Refining an antibody Fv against a phage tail assembly protein

The starting design was an antibody Fv modelled against a phage tail assembly protein from Hyphomicrobiales, where it sat across a loop and the neighbouring helices. All structures and binding outcomes here were predicted by computer, and none was measured.

Target: MTKFLDLDAVTAKAEFTVKLNGTEHKLKIASVETFIQNQKEIEKLSLAATAAEELEVVIGIIKRAFPTMPEKEIRGLNLIQLEAIKDFALSANGEKVEPAEGEAPAEGNG

Starting design: VH: QITLKESGPTLVKPTQTLTLTCTVSGFFQFFIILNWIRQPPGKALEWLGVIKWFGVNFYNAAFMSRLTITKDNSKNQVVLTMNNMDPVDTATYYCARFGYDDEHHGPQYWGQGTLVTVSS VL: DIQMTQSPSSLSASVGDRVTITCKASQDIDVYFAWYQQKPGKAPKLLIYDASNNATGVPDRFSGSGYGTDFTFTISSLQPEDIATYFCQQADKTTLTFGQGTKLEIK

Modelled complex:
Amino acid sequence: MTKFLDLDAVTAKAEFTVKLNGTEHKLKIASVETFIQNQKEIEKLSLAATAAEELEVVIGIIKRAFPTMPEKEIRGLNLIQLEAIKDFALSANGEKVEPAEGEAPAEGNG
Amino acid sequence: QITLKESGPTLVKPTQTLTLTCTVSGFFQFFIILNWIRQPPGKALEWLGVIKWFGVNFYNAAFMSRLTITKDNSKNQVVLTMNNMDPVDTATYYCARFGYDDEHHGPQYWGQGTLVTVSS
Amino acid sequence: DIQMTQSPSSLSASVGDRVTITCKASQDIDVYFAWYQQKPGKAPKLLIYDASNNATGVPDRFSGSGYGTDFTFTISSLQPEDIATYFCQQADKTTLTFGQGTKLEIK
């Protein structure tokens, strides 16, 4: 028997979408090149990098993950929304981010 | 008054994964920036890594293959995960935060530390 | 990987003495340099940042100087409460590195 793998038939089991200003935007599954680009931009940052410099890198990651989302609308997000969409994109692409959503014993969010 | 507190197991066996949590109290910041630093008994401090405001990480190259630092801003928590523990990893583990200004050249606020012993 | 060489590893001095500790970095590190005090069983305390600036609440008897690869920490007049281990620390673009420490004791 011949072993066979059809890469064209290997697809994500679910689509990931984000809704913003009434428009749904589909996640683009990160290619190898997109992953490398994201890593290269992160590597340009230093320990002394400002929050603004880090934020520009995060915006770039979101732009590559949701190419239909206008940059103006990404920059219009509040910082909570920005972090949420970043985490959603990384999780959906199988990045090693596991905020284990276990039962929290207690929380004192301010 | 800013406080940082490390919590997690104090004894792990070789090859196991260590998970430590740092909880930030008495301090409100929209996003957390936090270092993990350890000190083996009687030895120098070793910087393990940092997670910055928006989740960008820097790791010490010597540990980077077995470290992950993650955070949950809603819980004011940062989590260190370190795989494949060995007796040489026995140390006091600290979480520590840079100061408020843009010139962060070293941690200013430190937790009390937690001793983690790795043995059979 | 940047190396920090701290000298001496231990030092014994009398109250009132001037104490000097040095650190040498393996690479030129502008002014991204700090000094810490650590007492037994306690976390480190930041004393000097950017090589020469005293952190808030740090007495004037503590001072730092240097740039590039050679850095000096001085206690101008040693006090009994200054018994501790002292560490230098550098930060380059992506890494924090600590010196091995100098244990300071009173004669």

Numbering is sequential along each chain; antibody residues carry VH or VL, and all others belong to the target. CDR-H2 supplied most of the contact, with the backbone of VH W53 through VH V56 hydrogen bonding to target E54. VH F30 and VH F31 rested on target L79, while VH F58, VL K93 and VL L96 gathered around target L47. Each round mutated the best design so far, called the parent sequence.

Round 1 combined VH F30I, VH K52M and VL T94K. VH F30 had touched target L79 and I80, VH K52 had hydrogen bonded to the L47 and A49 backbone, and VL T94 had grazed L45 and L47. The modelled interface improved, and all three mutations were kept. VH I30 retained L79, VH M52 made only glancing contacts, and VL K94 bonded to the E43 and L45 backbone. That new anchor may have helped, though this round could not apportion credit.

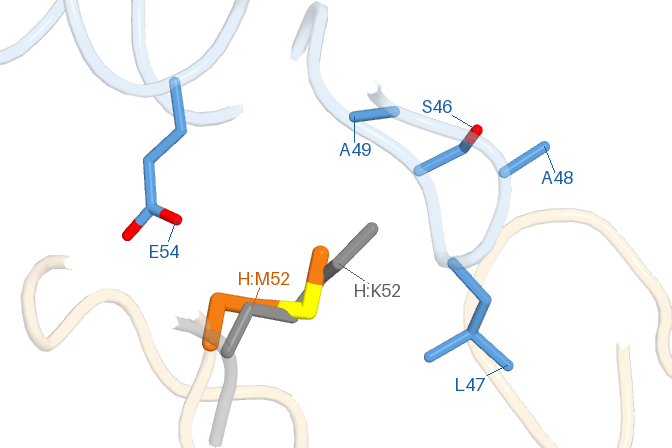
VH K52M beside target S46 to A49 and E54, with the old side chain gray, the new one orange and target residues blue. Here and below, any dashes link polar atoms that lie close in one sampled model; some don't hold up in repeat predictions, and the text doesn't count them.

Round 2 tried VL K94R, replacing the lysine bonded to the backbone of target E43 and L45. The modelled interface was essentially unchanged, so lysine stayed. Arginine kept only the E43 bond, suggesting that either long, positive side chain could serve.

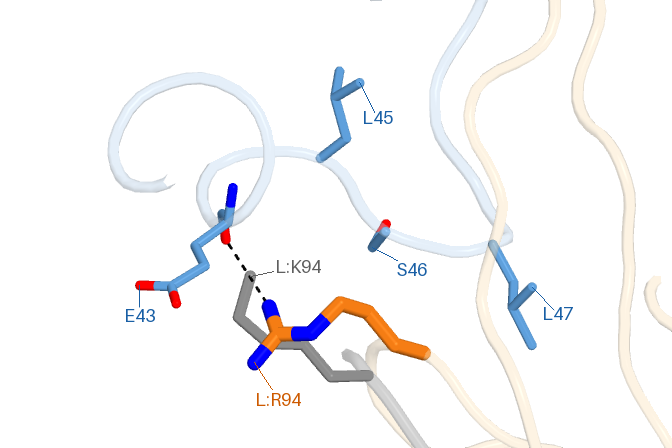
VL K94R with target E43, L45, S46 and L47.

In round 3, VH W53G removed a tryptophan that lay against target A49, T50 and A51 and bonded to E54 through its backbone. The modelled interface deteriorated. Glycine made no lasting contact, and VH G55 and VH V56 also lost their bonds to E54. The large ring probably both covered the target and steadied its own loop.

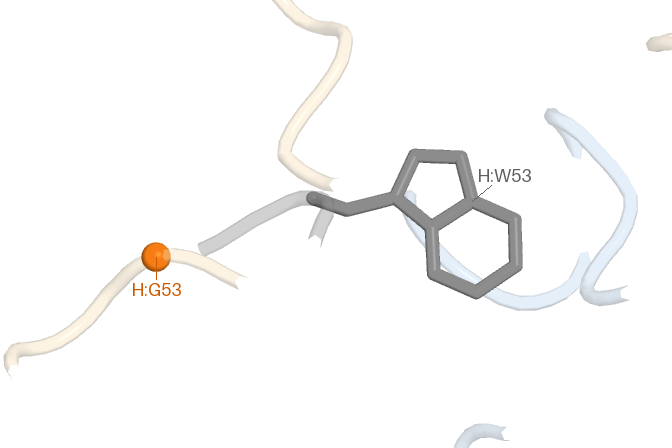
VH W53G, with the old binder laid onto the new pose and no target residue near enough to draw.

Round 4 made the reversion VH M52K, where methionine had only brushed target S46, L47, A49 and E54. This caused the modelled interface to deteriorate. Yet lysine bonded to the target loop's backbone and formed a salt bridge with E54, while VH G55 lost its E54 bond and VH W53 lost T50. Stripping water from a charged group is costly, and the new bonds may not have repaid that cost.

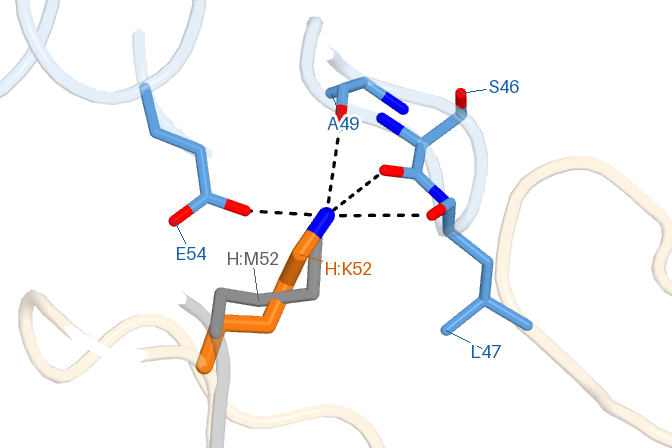
VH M52K with target S46, L47, A49 and E54.

Round 5 introduced VH V56F at a valine that touched target L45 and E54 and made a backbone bond to the latter. The modelled interface improved, giving a new parent sequence. Phenylalanine gave up that bond but extended its reach to I42, V57, V58 and I61, apparently filling a hydrophobic patch too broad for valine. In the shifted pose, framework residue VH K71 also formed a salt bridge with target E83.

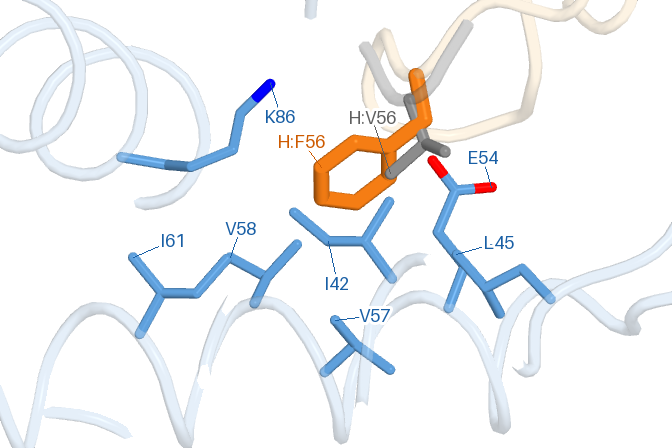
VH V56F with target I42, L45, E54, V57, V58 and I61.

Round 6 brought together VH F58H, VH H105Y and VL D92E. VH F58 had lain along target L45 to L47, VH H105 had touched A48, and VL D92 had skimmed L47. Together they made the modelled interface deteriorate. VH H58 traded its packing for a hydrogen bond to the L45 backbone, VH Y105 stayed on A48, and VL E92 had no stable partner. VL K93 also lost hold of S46 and L47. A looser fit around this loop was a plausible cause, but no single mutation could be blamed.

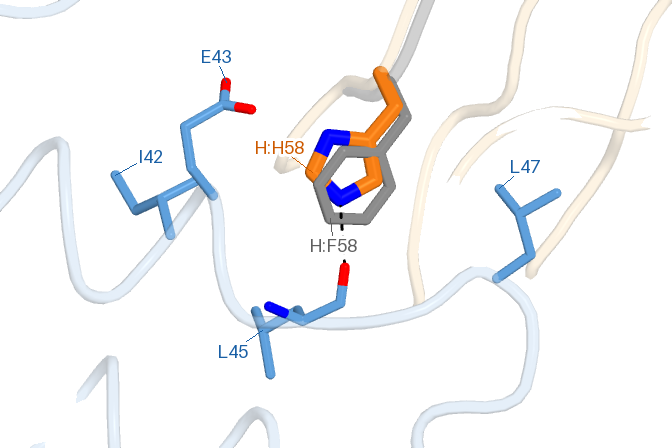
VH F58H with target I42, E43, L45 and L47, the old binder laid onto the new pose.

Round 7 tested VH D101G, at a CDR-H3 aspartate with no persistent target contact. The modelled interface held about level, and the parent sequence was retained. Glycine made no contact either. VH I30 slipped off target L79 and VH F58 off L47, at little apparent cost.

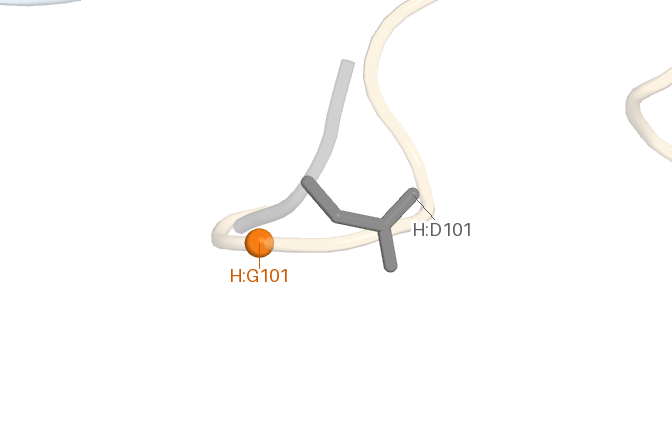
VH D101G, with no target residue near enough to draw.

In round 8, VH F54L replaced a ring that met target A51, E54, L55 and L79, at a position whose backbone bonded to E54 and K86. The modelled interface deteriorated. Leucine preserved those bonds and touched E54, L55 and V58, but lost A51 and L79. It seemed too small to span the two helices as phenylalanine had.

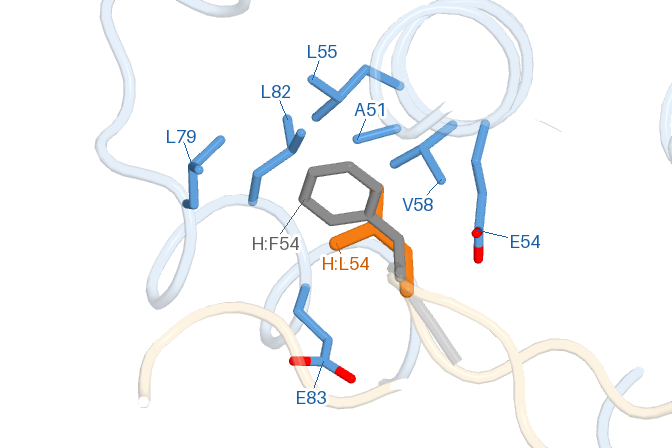
VH F54L with target A51, E54, L55, V58 and L79.

Round 9 made VH H105V, where histidine had rested on target A48. With valine the modelled interface improved, and the mutation joined the parent sequence. It touched both L47 and A48, so a compact, nonpolar side chain probably suited this hydrophobic stretch of loop. Elsewhere, VL K94 gained a salt bridge with target E43, and VH I30 left L79.

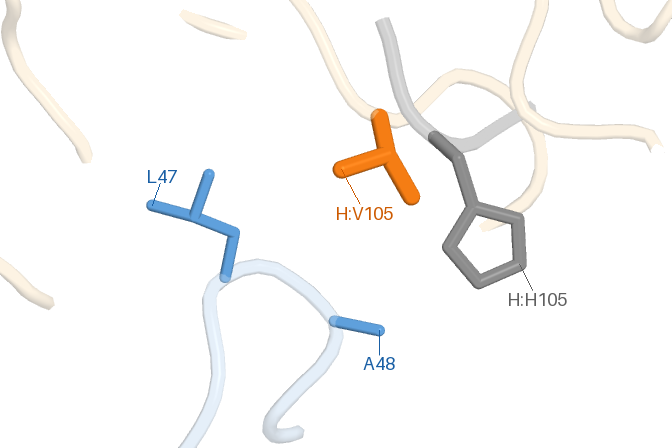
VH H105V with target L47 and A48.

Round 10 combined VH F31L, VH F56L and VL A91G. VH F31 had covered target L79 and I80, VH F56 had filled the patch around I42 and V57, and VL A91 had grazed L47. The modelled interface deteriorated sharply. VH L31 kept only L79, VH L56 reached only E54 and V58, and VL G91 made no lasting contact. VH V105 also came off the target loop. Lost hydrophobic coverage was the likely cause, though each mutation's share remained unknown.

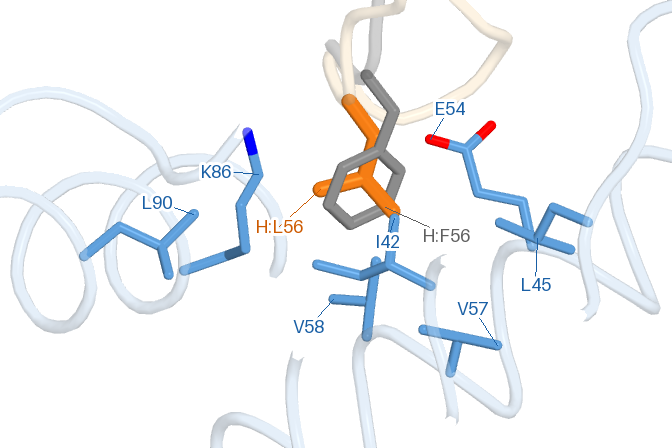
VH F56L with target I42, L45, E54, V57 and V58.

Round 11 applied VH W53G to the current parent sequence, in which the tryptophan lay on target T50 and A51 and hydrogen bonded to A49 and E54. A large deterioration of the modelled interface followed. Glycine kept just the backbone bond to E54, and neighbouring VH F54 lost A51 and L79. As in round 3, the damage spread, supporting the idea that tryptophan organised CDR-H2.

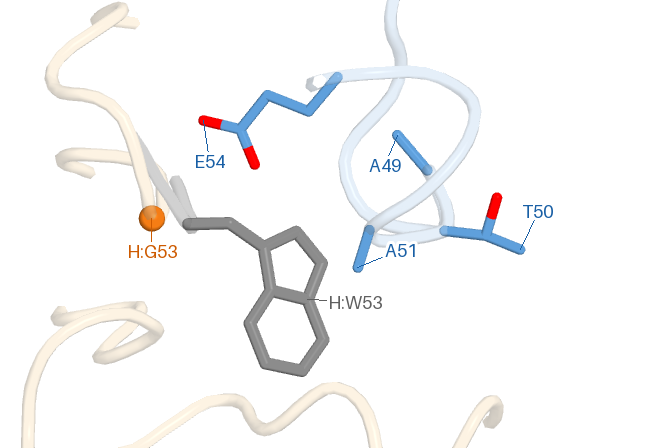
VH W53G with target A49, T50, A51 and E54.

Round 12 tried VH F31E, changing the ring that covered target L79 and I80. Here the modelled interface deteriorated. Glutamate scarcely reached L79, and its charge was probably ill suited to a hydrophobic surface beside the acidic E83.

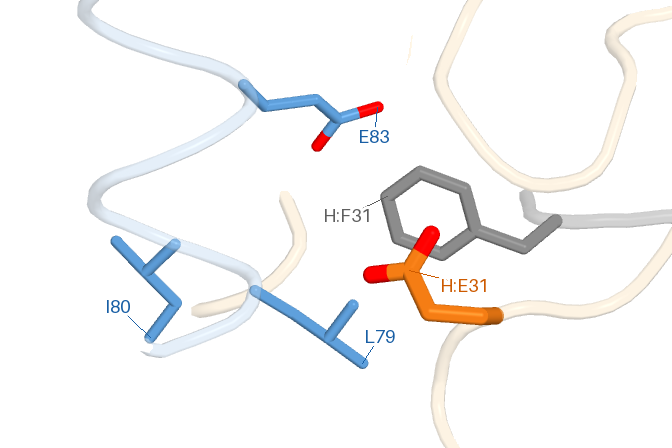
VH F31E with target L79, I80 and E83.

Round 13 joined VH M52R, VH F54W and VH F56I. VH M52 had by now settled on target L47, VH F54 spanned A51 to L79 across the helices, and VH F56 occupied its hydrophobic patch. The modelled interface deteriorated markedly. VH R52 bonded to the A49 backbone and formed a salt bridge with E54, and VH W54 added V58 and L82. However, VH I56 lost V57, V58 and I61, and VH W53 lost its hydrogen bonds. The added charge and the smaller side chain echoed earlier setbacks, but their effects could not be separated.

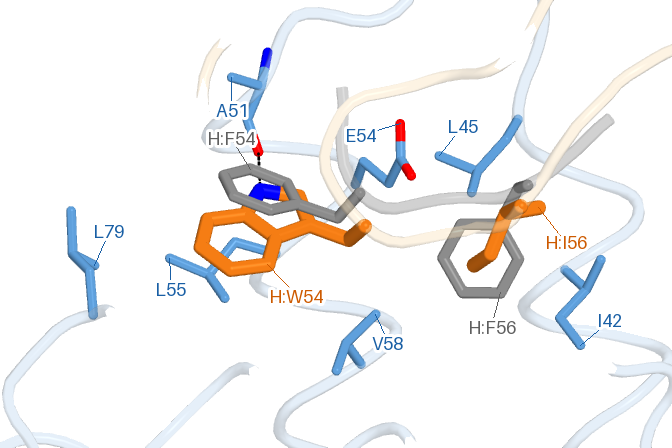
VH F54W and VH F56I with target I42, L45, A51, E54, L55, V58 and L79.

In round 14, VH N57K altered an asparagine that had no regular contact with the target. The result was a deterioration of the modelled interface. Lysine formed a salt bridge with target E98, VH I30 gained L79 and I80, and VH G55 bonded to E54, so the contacts did not explain the outcome.

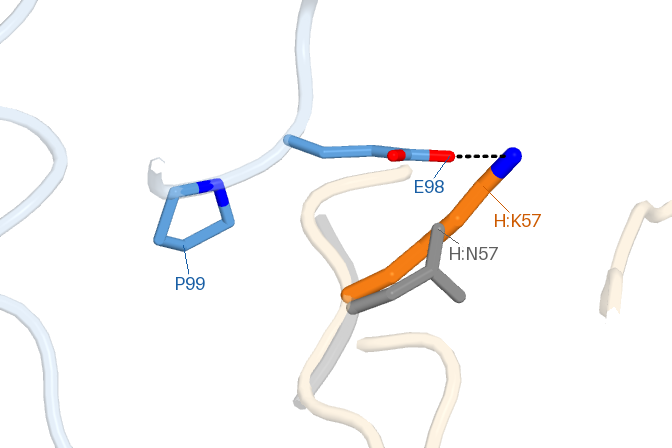
VH N57K with target E98 and P99, the old binder laid onto the new pose.

Round 15 combined VH F54W, VH F98V and VL T95F. VH F54 had met target A51, E54, L55 and L79, while the other two had brushed L47. The modelled interface deteriorated, leaving the parent sequence in place. VH W54 gained V58 and L82 but lost A51, VH V98 made no stable contact, and VL F95 only skimmed L47. VH V50 and VL L96 came off L47, and VH K71 lost its salt bridge with E83. These indirect losses may have mattered, whichever mutation caused them.

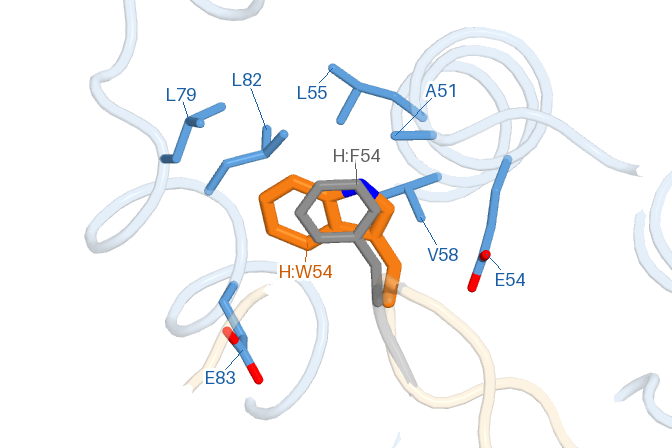
VH F54W with target A51, E54, L55, V58, L79 and L82, the old binder laid onto the new pose.

The best design was the one from round 9, carrying VH F30I, VH K52M, VH V56F, VH H105V and VL T94K. Its modelled interface was greatly improved over the start, although predicted with only moderate confidence.

Final design: VH: QITLKESGPTLVKPTQTLTLTCTVSGFFQIFIILNWIRQPPGKALEWLGVIMWFGFNFYNAAFMSRLTITKDNSKNQVVLTMNNMDPVDTATYYCARFGYDDEHVGPQYWGQGTLVTVSS VL: DIQMTQSPSSLSASVGDRVTITCKASQDIDVYFAWYQQKPGKAPKLLIYDASNNATGVPDRFSGSGYGTDFTFTISSLQPEDIATYFCQQADKKTLTFGQGTKLEIK

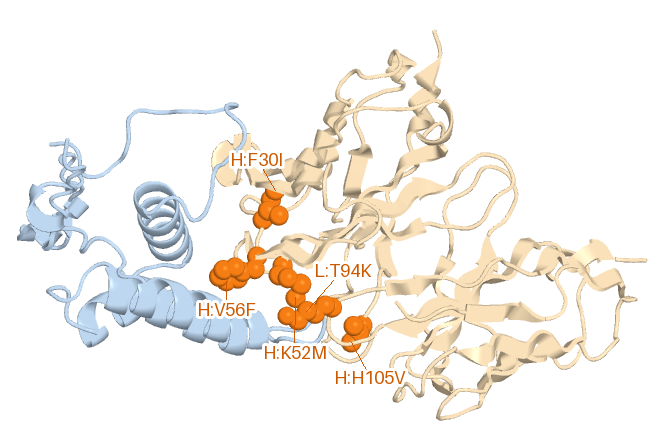
The whole final complex, with the target pale blue, the binder pale orange and side chains that differ from the start as orange spheres.

Against this target, the predictions favored an aromatic CDR-H2: VH W53 over target T50 and A51, VH F54 between L55 and L79, and VH F56 on the patch formed by I42, V57, V58 and I61, with the antibody backbone bonding to E54. They also favored VH F31 on target L79 and I80, and nonpolar side chains around L47 and A48, supplied by VH M52, VH F58, VH V105 and VL L96. Positive charge was accommodated at VL 94, facing target E43, and at VH 71, facing E83. The predictions argued against shrinking the aromatic anchors or placing charge at VH 31, VH 52 or VH 57, even where it made a new salt bridge.